The target was Str. FM013 from Penicillium, or possibly one domain of it: MTRVTRWSDKEVTVAVYFTSRGVRPKSVRCLLKRRGFDRSCDAIESKVALVLKQHAHLRGPKGPKRRWDWRTVDGWIDDLLGSPESVNTLINITFEDAEDVASFAAS

The binder was a nanobody that began as: QVQLQESGGGLVQPGGSLRLSCAASGDISSILAMGWYRQSPGKQRELVATILSDGIALHVYSVKGRFTISRENAKNAWYLQMNSLKPEDTGVYYCHALLSGRRKSWGQGTQVTVSS

In silico complex, binder last:
């Protein structure tokens, strides 16, 4: 059951951070691609689901409007990458990111 | 063409709040994204927050939980609500529009000073 391509901690950081903020899979794919990572929308959705299964505390109490706990997510990501500076490099939105995401939203 | 007019900057004590406004005029439908940038003395201009055409707001980590970008469609206006201000938030804040056809528009900048 070994996967051919493993998700790096950087890829996980991008996918989890932006998904937790409501960014849709198509846009998360753009953000990953700009950072040199090539993942399908289905792969992104599956990976985030797996992370939530393994780390249920990243979301608040169960309910019809269950939300991500952004403070816990940010701490978890900081631990995953070992420094807030490494995280900031990946999650800061650039002009090019906004352009990519806007192009997909318009299509 | 899109023109951006900024307002709301000023002097505030640490822990205080300010609300920056950015009013857009002209070809509003060409706006793909709006953002707030800031430039501290001696540093490069940096993104603070952006709001995409689909309404998704994104904030840089350093201002998360303290700043909120928002949009008021009826007024063609965008805002940056800044709470729990710190001296390191001091700088010139610029409104920026990413436009169709790879065009850009900047506001004139508004000074925010956080000092006791």
């Amino acid at each position: 059951m070994t996967r051919v391509t493993r998700w790096s901690d950087k890829e996980v950081t991008v996918a989890v951070y932006f998904t937790s903020r409501g960014v849709r899979p198509k846009s998360v794919r753009c953000l990953l691609k700009r950072r040199g990572f090539d993942r399908s929308c289905d792969a992104i959705e599956s990976k985030v689901a797996l992370v939530l299964k393994q780390h249920a505390h990243l979301r608040g109490p169960k309910g019809p409007k269950r939300r991500w706990d952004w403070r816990t997510v940010d701490g978890w990501i900081d631990d995953l990458l070992g420094s807030p500076e490494s995280v900031n490099t990946l999650i800061n939105i650039t002009f090019e990111d906004a352009e990519d995401v806007a192009s997909f939203a318009a299509s | 063409q899109v023109q951006l007019q900024e307002s709301g900057g000023g002097l505030v004590q640490p822990g205080g709040s300010l609300r920056l406004s950015c009013a857009a005029s002209g070809d509003i439908s060409s706006i793909l994204a709006m953002g707030w940038y800031r430039q501290s003395p001696g540093k490069q201009r940096e993104l603070v927050a952006t709001i995409l055409s689909d309404g998704i707001a994104l904030h840089v980590y350093s201002v998360k939980g303290r700043f909120t970008i928002s949009r008021e469609n009826a007024k063609n206006a965008w805002y940056l609500q800044m709470n729990s201000l710190k001296p390191e938030d001091t700088g010139v804040y610029y409104c920026h529009a990413l436009l169709s056809g790879r065009r850009k528009s900047w506001g004139q900048g508004t000074q925010v000073t956080v000092s006791s």

The site was a mostly helical surface of the target, made from Y17 to R24, D74, and the stretch from P84 to the end of the chain. It mixed hydrophobic side chains with charged ones and included some loop. Residues are numbered sequentially along each chain, without an antibody numbering scheme. All the structures and binding effects here were computed, and none was measured.

The first variant carried L32→K in the binder's CDR1. The starting design had no reliable placement on the target, so L32 had no contacts to assign. The edit left the nanobody a stronger predicted binder, and it became the running best. The complex now settled into a defined pose, although K32 only grazed target A102. So slight a contact does not explain the gain.

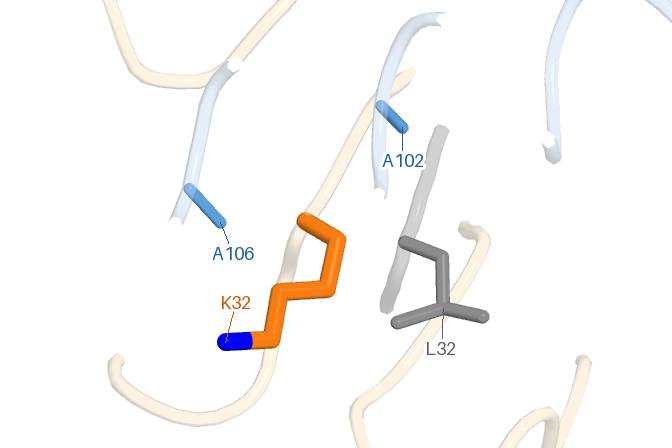
L32→K near target A102 and A106, with the old side chain gray, the new one orange and target residues blue. The close-ups each come from a single predicted structure, whose polar contacts are dashed; the description keeps to bonds found in a majority of the models.

Next came L58→V in CDR2, where the leucine lay against target R21, V23 and I93. The way I see it, this was a large loss for predicted binding. The model could no longer place the binder with confidence. Valine is just as apolar in character but is shorter and branches nearer the backbone, so it probably could not reach far enough into this hydrophobic patch.

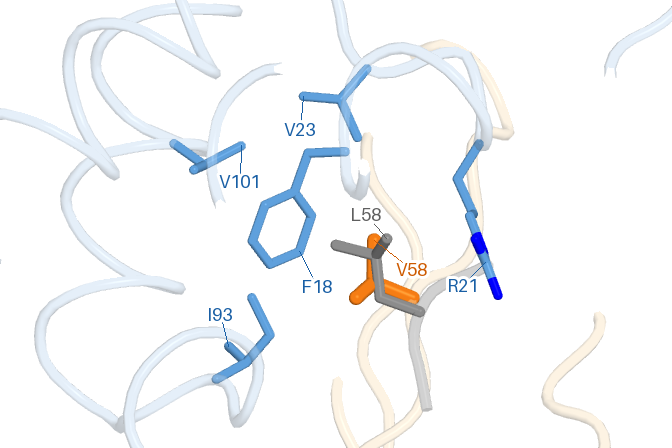
L58→V with target F18, R21, V23, I93 and V101.

The following variant paired L58→E with R102→D. Binder L58 sat in that same patch, and R102 in CDR3 formed a salt bridge with target E99. Together the edits made predicted binding much weaker, and no dependable pose emerged. Either could have been responsible, since one would bury a charge among hydrophobic residues and the other would set an acid against an acid.

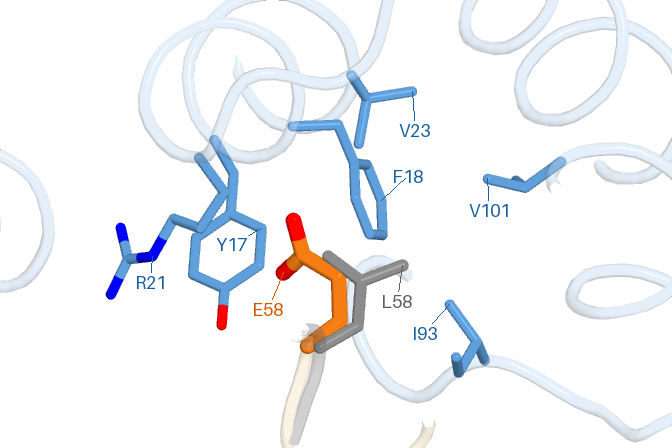
L58→E, laid onto the earlier design's pose, with target Y17, F18, R21, V23, I93 and V101.

T50→V and L58→R were then made together in CDR2. T50 had only brushed target I93, while L58 nestled against it and against R21 and V23. The pair left the nanobody a far weaker binder in the model, with its position unresolved. I suspect the arginine, which would bring a positive charge into an apolar patch beside target R21, but the two edits were not separated.

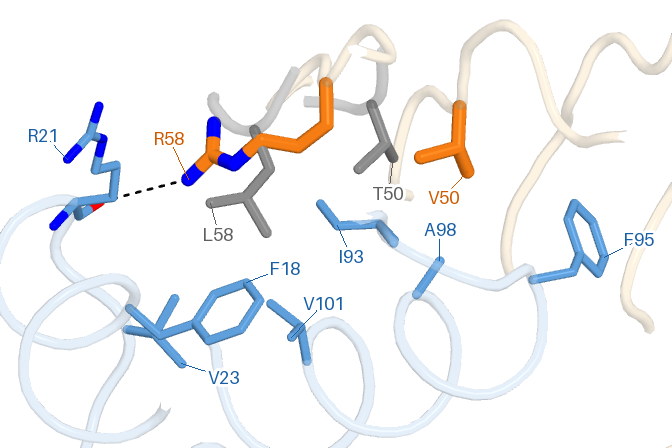
L58→R and T50→V with target F18, R21, V23, I93, F95, A98 and V101.

R102→A, on its own, cut back the binder side chain that paired with target E99. As I read it, this was a non-event for predicted binding, and the running best stood. The alanine made no lasting contact with the target. The salt bridge evidently contributed little, as often happens when an ion pair is exposed and water competes for both partners.

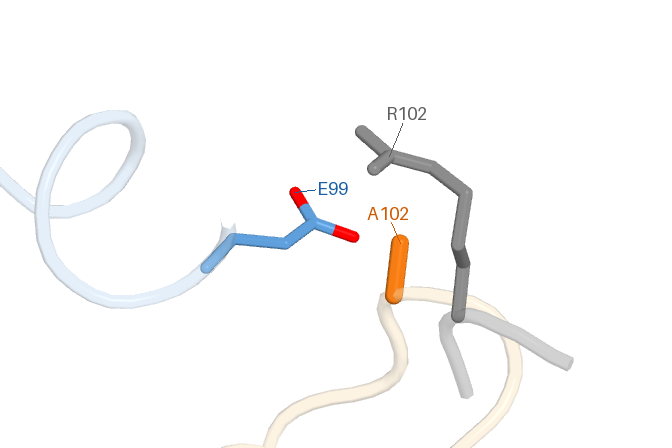
R102→A with target E99.

Another variant combined I56→V and L58→W in CDR2. I56 rested on target G22, next to the contacts L58 made with R21, V23 and I93. These edits made computed binding much weaker, and the pose became uncertain. Tryptophan may have been too bulky for the leucine's place, or valine too short to cover the glycine, and the result cannot distinguish between them.

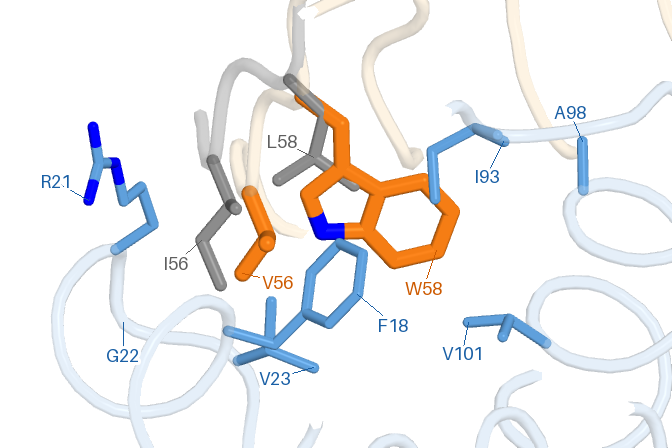
L58→W and I56→V with target F18, R21, G22, V23, I93, A98 and V101.

I56→M changed only the binder residue lying over target G22. It left the nanobody a weaker predicted binder, again without a trustworthy pose. A glycine lets a partner come right up to the backbone, and the compact, branched isoleucine presumably fitted there better than a long, flexible methionine.

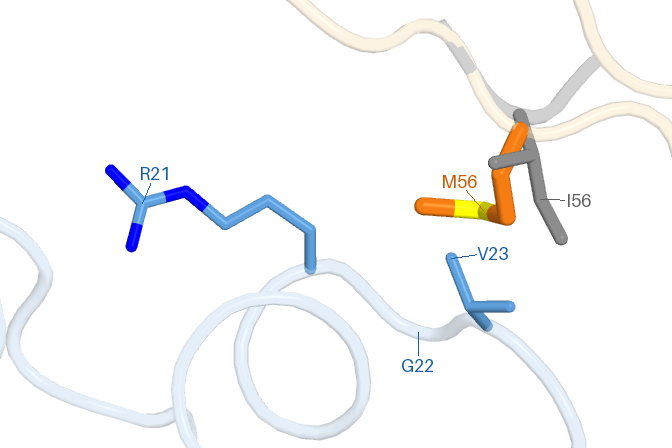
I56→M with target R21, G22 and V23.

In CDR3, K104→R replaced a lysine that leaned on target F95 and formed a salt bridge with E99. To my eye, the edit was neutral for predicted binding, and it was not kept. The arginine preserved both interactions. Each residue offers an aliphatic stem for the ring and a positive tip for the acid, which probably made them interchangeable here.

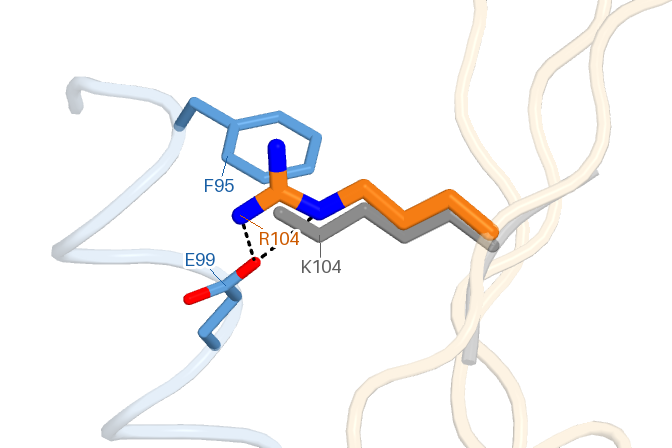
K104→R with target F95 and E99.

T50→S was then tried with R102→K, altering the binder's faint touch on target I93 and its salt bridge to E99. The combination made predicted binding weaker, and the model lost its hold on the pose. Because binder position 102 had tolerated alanine, I lean toward the lost methyl group at position 50 as the cause, though serine was never tested alone.

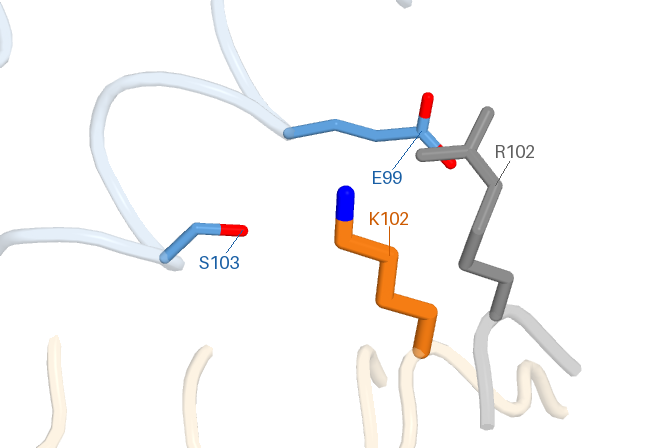
R102→K with target E99 and S103.

L58→D returned to the binder leucine that met target R21, V23 and I93. It left the nanobody a much weaker binder by the calculation, with no credible placement. Any attraction to target R21 apparently could not pay for stripping water from a carboxylate and giving up the hydrophobic contact. Taken with the valine result, this suggested that the position needed both apolar character and the leucine's reach.

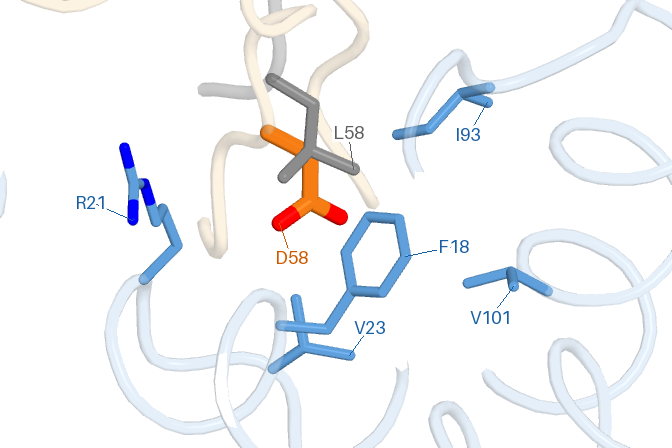
L58→D with target F18, R21, V23, I93 and V101.

R102→Q swapped the binder's charged partner for target E99 for a neutral amide. I count it as a non-event for predicted binding, and the running best was unchanged. Like alanine, glutamine found no persistent contact, which supported the view that this salt bridge was dispensable.

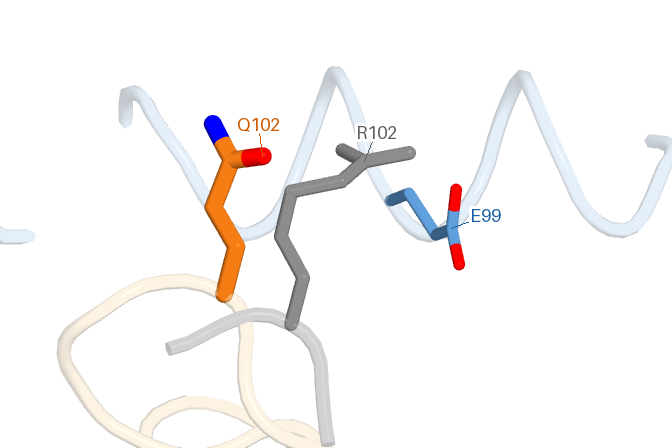
R102→Q with target E99.

L52→D, in CDR2, replaced a leucine that lay against target V101, A102 and A105. The edit made predicted binding much stronger, and this variant, with K32 and D52, became the running best. The aspartate itself retained only the contact with target A102, but new ones appeared elsewhere. Binder L47 met target T94, binder T50 met target A98, and binder D54 formed a salt bridge with target R24. My inference is that the smaller side chain let CDR2 seat itself differently, perhaps helped by extra negative charge near R24. A hydrophobic residue can touch the target and still hold its neighbours away from a better fit.

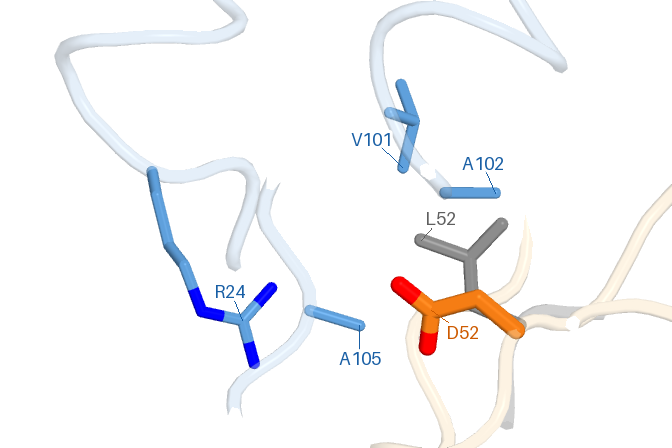
L52→D with target R24, V101, A102 and A105.

On this new background came I56→Y. The binder's isoleucine now contacted target V23 and V101 as well as G22. The edit left the nanobody a far weaker predicted binder, and its placement was no longer reliable. The aromatic ring was most likely too large for a spot so close to the target's backbone.

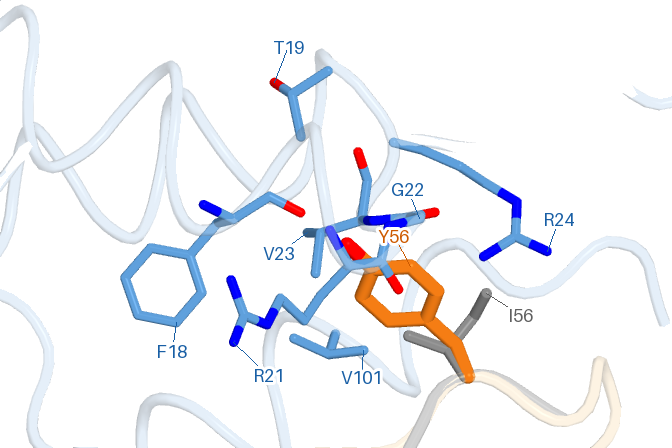
I56→Y, laid onto the earlier design's pose, with target F18, T19, R21, G22, V23, R24 and V101.

I56→L put an isomer in place of the same isoleucine, over target G22, V23 and V101. The way I see it, this was a large loss for modelled binding. The leucine still reached G22 and V23 but missed V101, and in the framework, binder Y61 lost its contact with target N92. With size and hydrophobicity essentially unchanged, the likely cause was shape. Methionine, tyrosine and leucine all lack isoleucine's branch at the beta carbon.

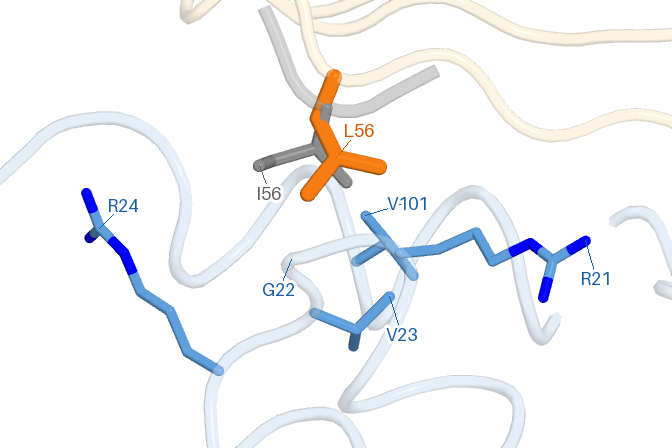
I56→L with target R21, G22, V23, R24 and V101.

The next variant joined S53→L in CDR2 with L98→T in CDR3. Binder S53 hydrogen-bonded to target S107, and binder L98 lay along target E99. The edits made predicted binding weaker. L53 only skimmed target A105 and A106, T98 held no regular contact, and binder D52 came away from target A102. Binder K104 regained a salt bridge with E99, which it had lacked in the running best, but that did not compensate. Losing either the hydrogen bond or the L98 contact could account for the decline.

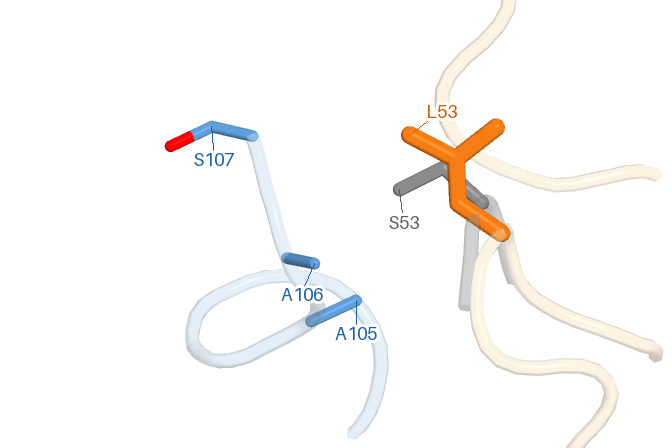
S53→L with target A105, A106 and S107.

S53→R was then combined with K104→R. The binder's serine had its hydrogen bond to target S107, and its lysine rested on target F95. The pair left the nanobody a stronger predicted binder, and it became the running best. R53 lay against S107 and hydrogen-bonded to its backbone, while R104 kept the contact with F95. The new interactions point toward R53, whose length and hydrogen-bond donors would suit an exposed chain end. K104→R had also been neutral alone, but that was before L52→D, so the credit remains uncertain.

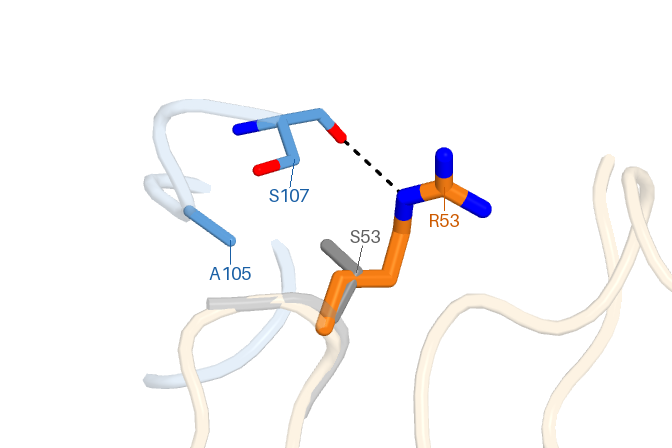
S53→R with target A105 and S107.

That variant was the best overall, carrying L32→K, L52→D, S53→R and K104→R. It had a confidently modelled interface and was predicted to bind far better than the start. Its sequence was: QVQLQESGGGLVQPGGSLRLSCAASGDISSIKAMGWYRQSPGKQRELVATIDRDGIALHVYSVKGRFTISRENAKNAWYLQMNSLKPEDTGVYYCHALLSGRRRSWGQGTQVTVSS

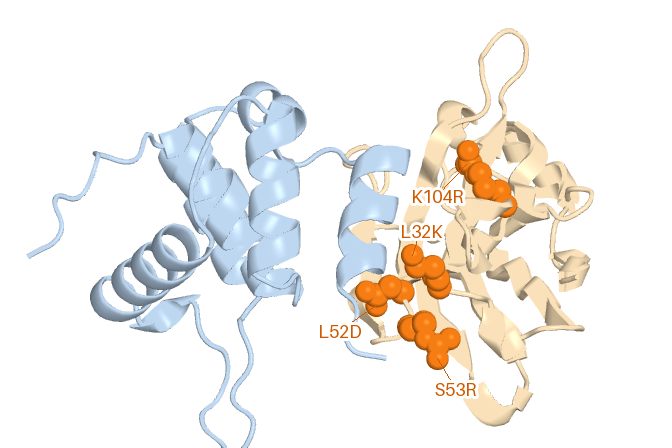
The whole final complex, with the target pale blue, the binder pale orange and the side chains that differ from the start shown as orange spheres.

For this target, the predictions favor a closely fitted hydrophobic centre supplied by CDR2. That means leucine at binder position 58, against target F18, R21, V23, I93 and V101, and isoleucine at 56, over target G22, V23 and V101. Every variant that changed either was predicted to bind less well, so charges, added bulk and even conservative swaps are best avoided there. Beside them, the predictions favor aspartate over leucine at binder position 52, with binder D54 pairing with target R24 and hydrogen-bonding to A106 and S107. Position 53 seems to suit a hydrogen-bond donor that can reach target S107. Binder T50 and L98 are reasonable to keep, although each was changed only alongside another edit.

The binder's framework extended the modelled interface, with L47 and V60 on target I93, Y61 by N88, I91 and N92, and K64 paired with D74 despite the like charge of nearby R21. None of those framework positions was varied. In CDR1, lysine was favored over leucine at 32 for reasons the contacts did not reveal. In CDR3, position 104 accepted lysine or arginine against target F95, while the salt bridge from binder R102 to target E99 could be given up at little predicted cost.